Biochemist: How does a nanobody grip a patch of greasy helical side chains bordered by loops and acidic groups? That is the problem posed by this site on an archaeal thioredoxin.

The target is: MVFQELVTDLDLSNHDNFVKNDFSVVHYFSDAKMDCLCVLPIFEGIAEEFNGKAQFGKVNIEEAEDVAKKHKVLRVPSILFFKKGNVIDRIEKFNSEDALRDKISCLL

The starting nanobody is: EVQLVESGGGLVQTGDSLRLSCAASGSIANIYYTAWFRQAPGKQRELVARVNSGGKIKYADFAKVRFTISRDTAKQTVYLQMSSLRPEDTAVYYCAVALGFKAYWGQGTQVTVSS

Structural biologist: It has to cover nonpolar surface while accommodating the charges around it. Every structure and binding effect here is computed, not measured. Numbering runs sequentially along each chain.

Biochemist: Is Gly54His, in the binder's CDR2, predicted to improve on the start?

Structural biologist: No, it is roughly equal, so the start remains the running best. Neither residue keeps a steady contact with the target, although binder Lys56 now lies near the target's like-charged Lys58.

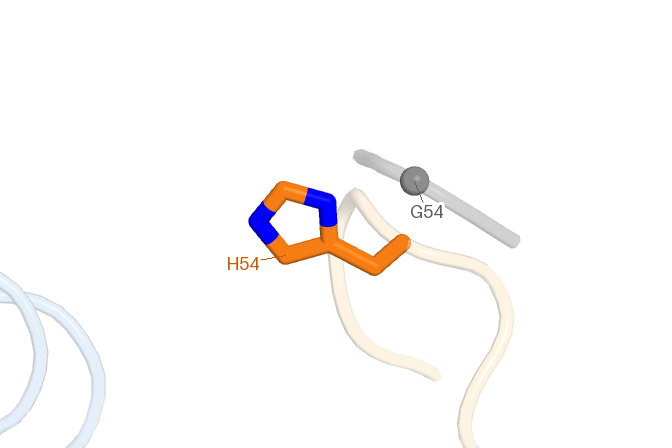
Gly54His has no target residue near enough to draw; close-ups show old side chains in gray, new ones in orange and target residues in blue. Only one of the repeated predictions is pictured each time, with dashes for its possible hydrogen bonds; the description keeps to bonds found in a majority of the models.

Biochemist: What does Ala103Arg, in CDR3, do to binding?

Structural biologist: Predicted binding becomes far weaker. Alanine rests against target Met34, whereas the variant has no reliable pose. A long, charged side chain may suit that nonpolar neighbor poorly.

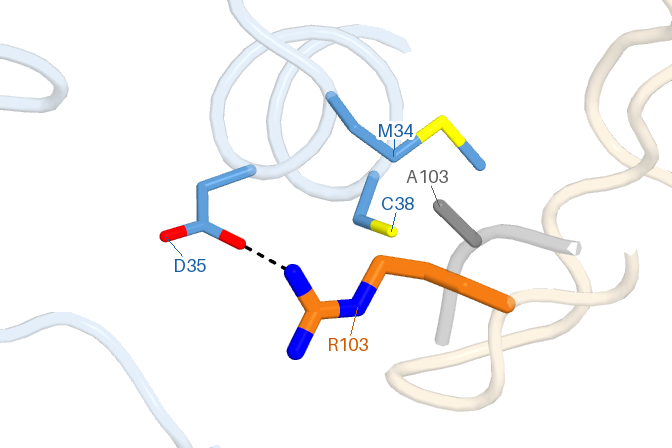
Ala103Arg beside target Met34, Asp35 and Cys38.

Biochemist: How does binding shift, if at all, with Ala96Met in CDR3?

Structural biologist: Sharply downward, in the prediction. This alanine also meets target Met34. Methionine cannot be placed confidently, and I suspect it lacks room.

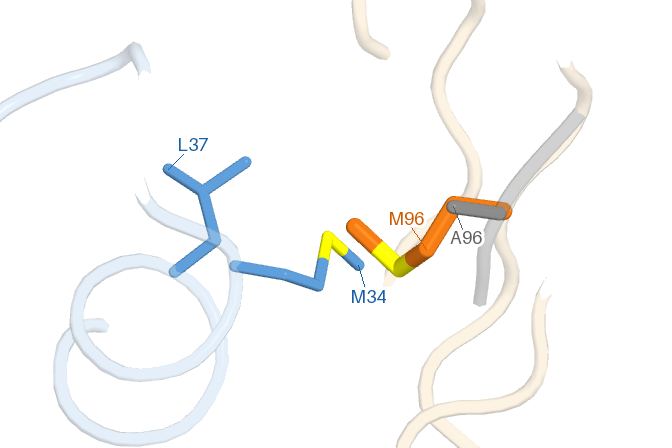
Ala96Met with target Met34 and Leu37.

Biochemist: Is Gly54Ile with Ala103Leu a predicted improvement?

Structural biologist: No, a step backward. The pose is uncertain. Since Ala103 touches target Met34 and Gly54 has no steady partner, leucine is the likelier cause, but neither replacement is isolated.

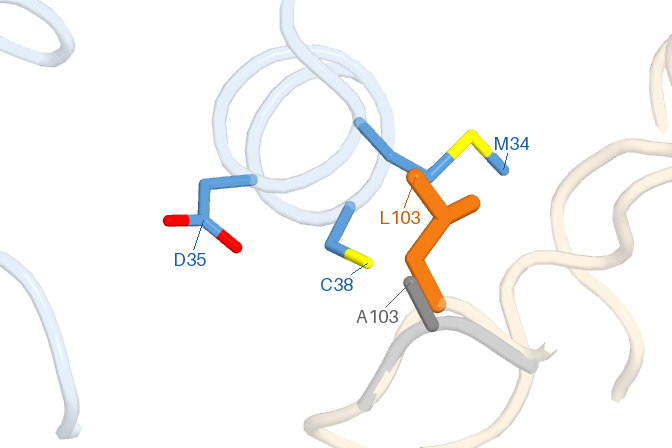
Ala103Leu near target Met34, Asp35 and Cys38.

Biochemist: What follows from Tyr32Gln, Lys56Arg and Gly100Glu, one in each CDR?

Structural biologist: Much weaker computed binding. Tyr32 lies against target Pro41 and hydrogen-bonds to Glu44, Lys56 has no steady contact, and Gly100 grazes target Cys38 and Ile42. Without a dependable pose, I cannot divide the blame.

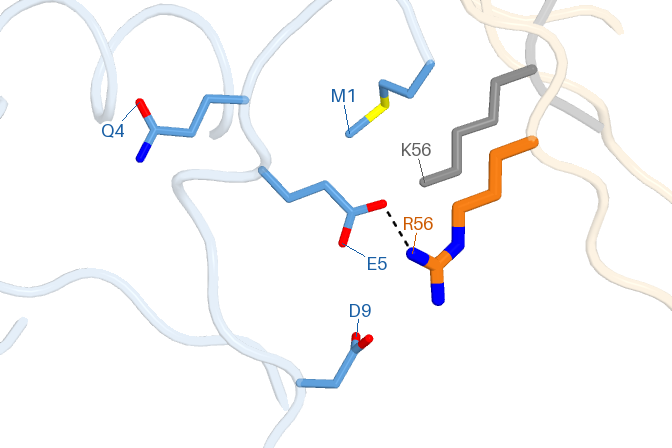
Lys56Arg with target Met1, Gln4, Glu5 and Asp9.

Biochemist: Does binding shift with Tyr33Phe in CDR1?

Structural biologist: Predicted binding hardly moves, so tyrosine stays. Both rings cover target Leu40 and Pro41, and phenylalanine adds Leu37. The hydroxyl appears dispensable.

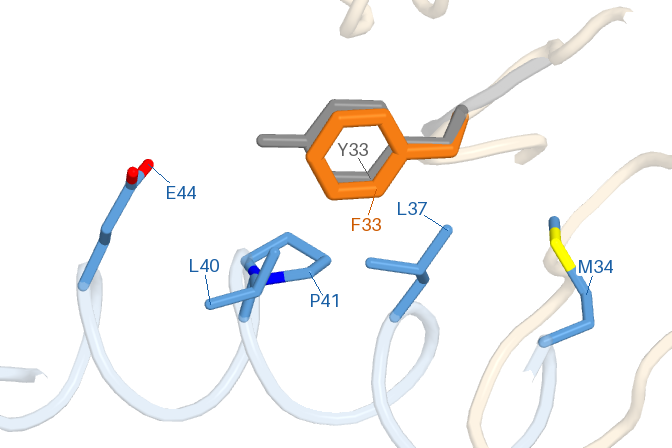
Tyr33Phe among target Met34, Leu37, Leu40, Pro41 and Glu44.

Biochemist: Is Tyr32Leu expected to beat the running best?

Structural biologist: No, it is a step backward. Leucine cannot reproduce tyrosine's hydrogen bond to target Glu44, but its placement is unresolved, so the cause remains open.

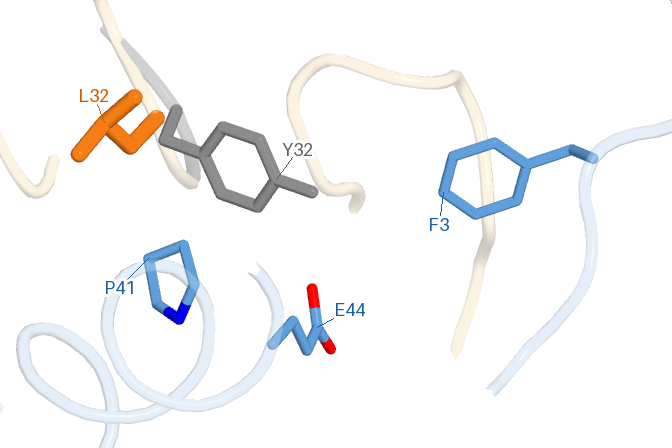
Tyr32Leu beside target Phe3, Pro41 and Glu44.

Biochemist: What is the consequence of Gly100Phe with Phe101Met, in CDR3?

Structural biologist: Modelled binding weakens. Gly100 only brushes the target, while Phe101 lies against its Ile42, Phe94, Ser96 and Glu97. No convincing pose emerges; losing either glycine's flexibility or the ring's fit could be responsible.

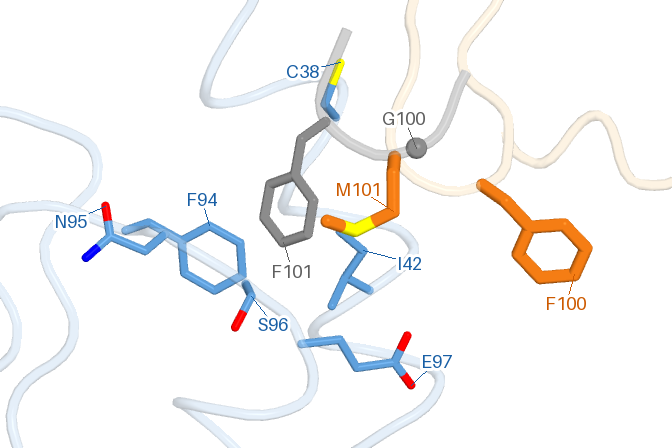
Gly100Phe and Phe101Met with target Cys38, Ile42 and Phe94 through Glu97.

Biochemist: How does binding respond to Tyr32Trp, Tyr33Ser and Val97Ile together?

Structural biologist: It is predicted to fall steeply, and the pose is unclear. Serine removes the ring covering target Leu40 and Pro41, tryptophan adds bulk near Pro41, and isoleucine enlarges a CDR3 residue that skims target Met34. Any of these could contribute.

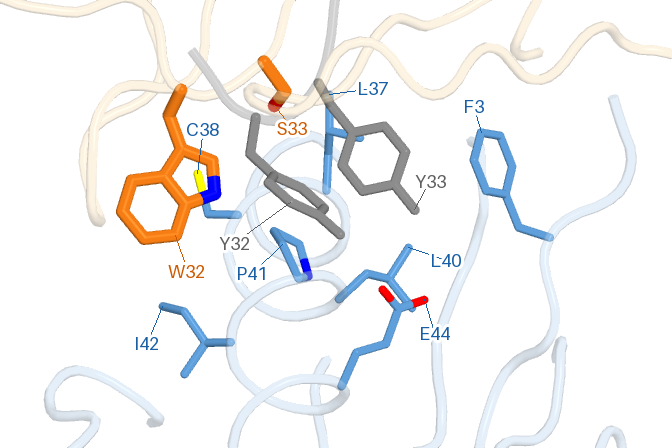
Tyr32Trp and Tyr33Ser with target residues including Leu37, Leu40, Pro41 and Glu44.

Biochemist: Is Tyr32His a predicted improvement?

Structural biologist: No, roughly equal, and it is not kept. Histidine retains the contact with target Pro41 without the hydrogen bond to Glu44, suggesting that this bond contributes little.

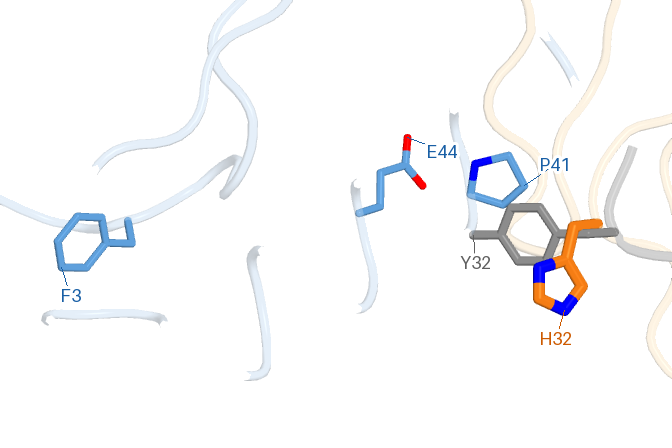
Tyr32His near target Phe3, Pro41 and Glu44.

Biochemist: What does Tyr32Leu do together with Arg50Leu in CDR2?

Structural biologist: Computed binding becomes far weaker. Arg50 forms a salt bridge with target Asp31 and leans on Leu37, and leucine cannot pair with that charge. The pose is unreliable, but a larger loss than with Tyr32Leu alone suggests that Asp31 needs a polar partner.

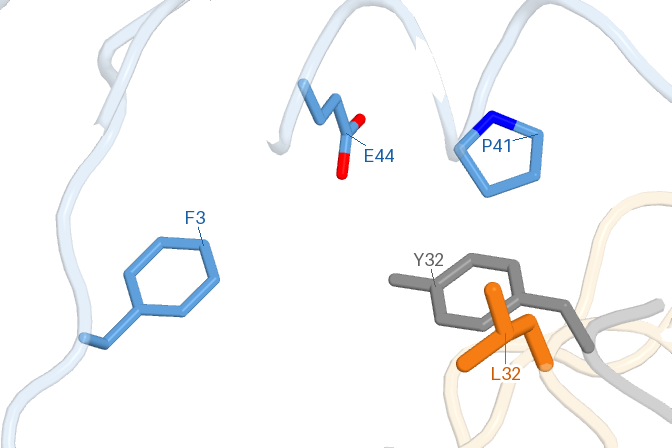
Tyr32Leu with target Phe3, Pro41 and Glu44.

Biochemist: How does binding shift with Ala98Tyr in CDR3?

Structural biologist: Far downward, by prediction. Alanine sits directly against target Cys38. Tyrosine finds no settled placement, plausibly because its ring is too large.

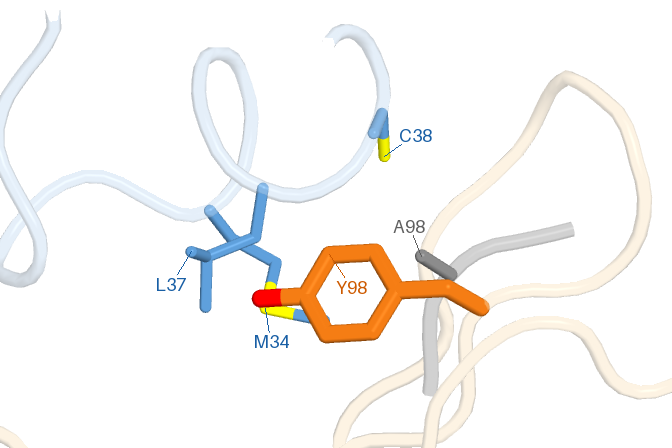
Ala98Tyr beside target Met34, Leu37 and Cys38.

Biochemist: Is Tyr32Ser predicted to improve on the running best?

Structural biologist: Yes, and it becomes the new running best. Serine still touches target Pro41 and gives up the Glu44 hydrogen bond, so the contacts do not explain the gain. With histidine neutral and leucine worse, this position may prefer something small and polar.

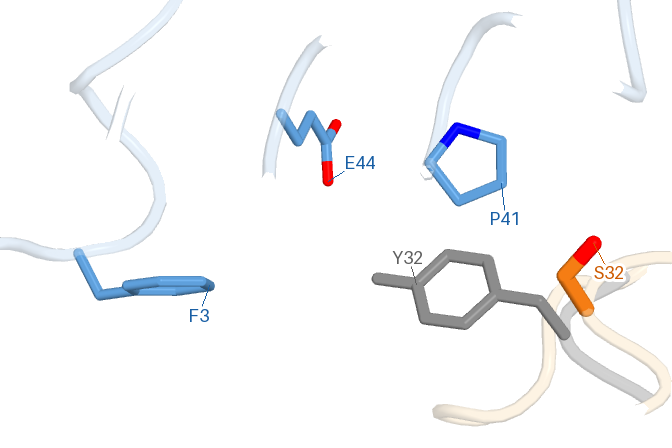
Tyr32Ser near target Phe3, Pro41 and Glu44.

Biochemist: With Ser32 carried forward, what does Ala103Met do?

Structural biologist: Predicted binding becomes much weaker. Alanine's contact with target Met34 gives way to an uncertain pose. Methionine is uncharged yet fares badly like arginine, so length or shape may matter here.

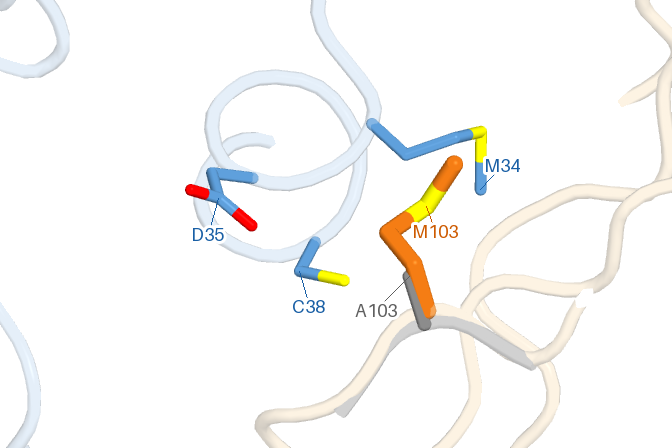
Ala103Met with target Met34, Asp35 and Cys38.

Biochemist: How does binding shift with Arg50His and Lys58Asn in CDR2, plus Ala103Ile?

Structural biologist: Upward in the prediction, and all three join the running best. His50 trades arginine's salt bridge for a hydrogen bond and packing with target Asp31, while keeping Leu37. Binder Lys58 forms salt bridges with target Asp31 and Glu63, whereas Asn58 merely grazes Asp31. Ile103 extends alanine's contact with target Met34 to Asp35 and Cys38.

Elsewhere, binder Tyr33 gains target Leu37, binder Leu47 gains target Ala32, and binder Lys56 approaches the target's positive Lys58. Broader packing may outweigh the lost salt bridges, and isoleucine, branched close to the backbone, may fit where arginine, methionine and leucine seem not to. No single replacement can take the credit.

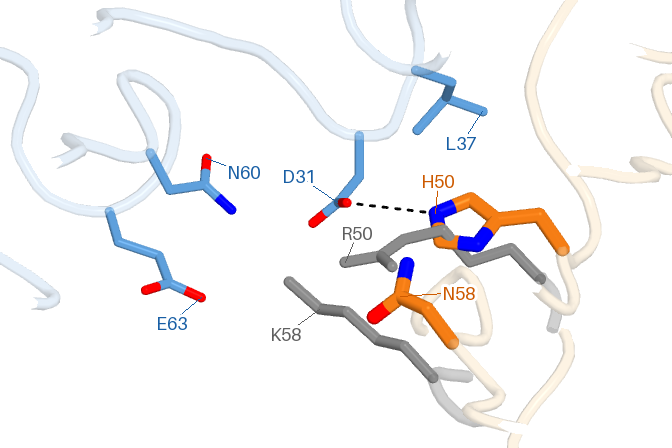
Arg50His and Lys58Asn with target Asp31, Leu37, Asn60 and Glu63.

Biochemist: Is the reversal, His50Arg, a predicted improvement?

Structural biologist: No, a large step backward. Histidine engages target Asp31 and Leu37, while arginine now yields no trustworthy pose. Because arginine forms a salt bridge in the starting design, its suitability apparently depends on what occupies binder positions 58 and 103.

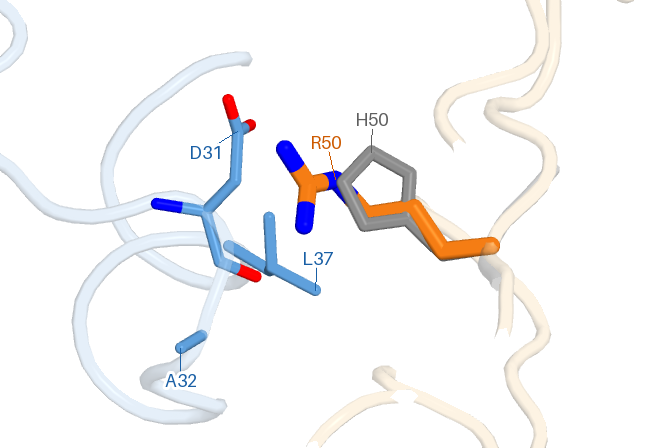
His50Arg beside target Asp31, Ala32 and Leu37.

Biochemist: What consequence do Phe101Leu and Lys102Ser, in CDR3, have?

Structural biologist: Predicted binding becomes stronger, and both are kept. Leucine preserves phenylalanine's contacts with target Ile42, Phe94 and Asn95 but loses Ser96, so an aromatic ring seems unnecessary. Binder position 102 only brushes target Cys38 either way, and binder Asn58 now settles against target Asp31. These modest changes do not clearly explain the gain or show which replacement supplies it.

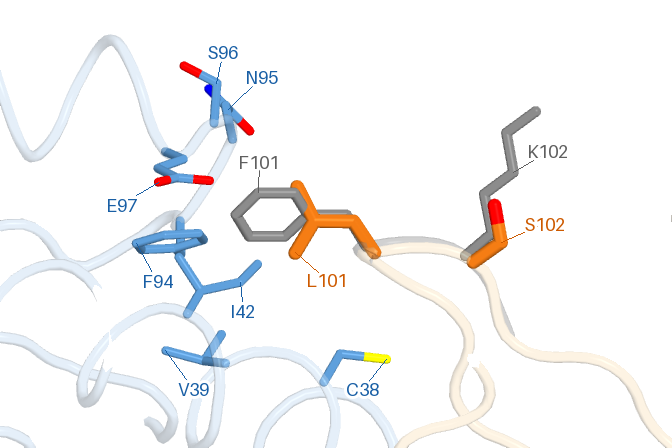
Phe101Leu and Lys102Ser with target Cys38, Val39, Ile42 and Phe94 through Glu97.

Biochemist: Which design is best overall?

Structural biologist: The one carrying Tyr32Ser, Arg50His, Lys58Asn, Phe101Leu, Lys102Ser and Ala103Ile. Its predicted binding is far better than the start's, and its interface is modelled with confidence.

Its sequence is: EVQLVESGGGLVQTGDSLRLSCAASGSIANISYTAWFRQAPGKQRELVAHVNSGGKINYADFAKVRFTISRDTAKQTVYLQMSSLRPEDTAVYYCAVALGLSIYWGQGTQVTVSS

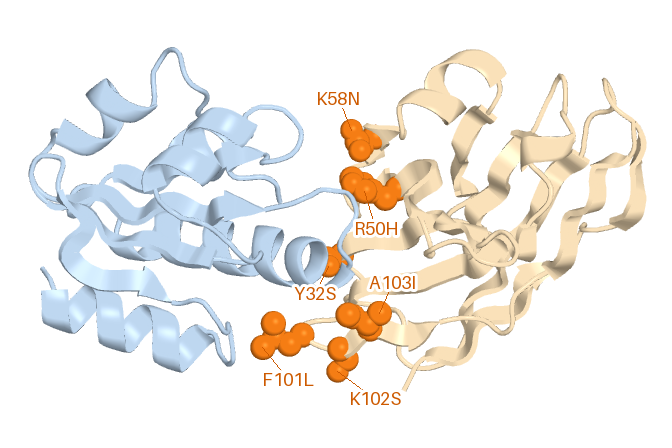
The whole final complex, with the target pale blue, the binder pale orange and side chains that differ from the start as orange spheres.

Biochemist: So what does this target want from a binder?

Structural biologist: The predictions favor a close nonpolar fit around target Met34, supplied by the binder's framework Phe37 and Trp105 and its CDR3 Ala96 and Ile103. They favor alanine at 96 and also at 98, against target Cys38. A ring at binder position 33, tyrosine or phenylalanine, covers target Leu37 and Leu40, while a hydrophobic residue at 101, here leucine, meets target Ile42 and Phe94.

The favored polar residues are compact: serine at 32 beside target Pro41, and histidine at 50, in the company of Asn58 and Ile103, to hydrogen-bond with target Asp31. Binder Leu47 and Asn58 also flank that aspartate.

The predictions argue against bulk at 96 or 98, long arginine or methionine at 103, leucine at 32, and restoring Arg50 once Asn58 and Ile103 are present. At this site, fit appears to matter more than the number of salt bridges.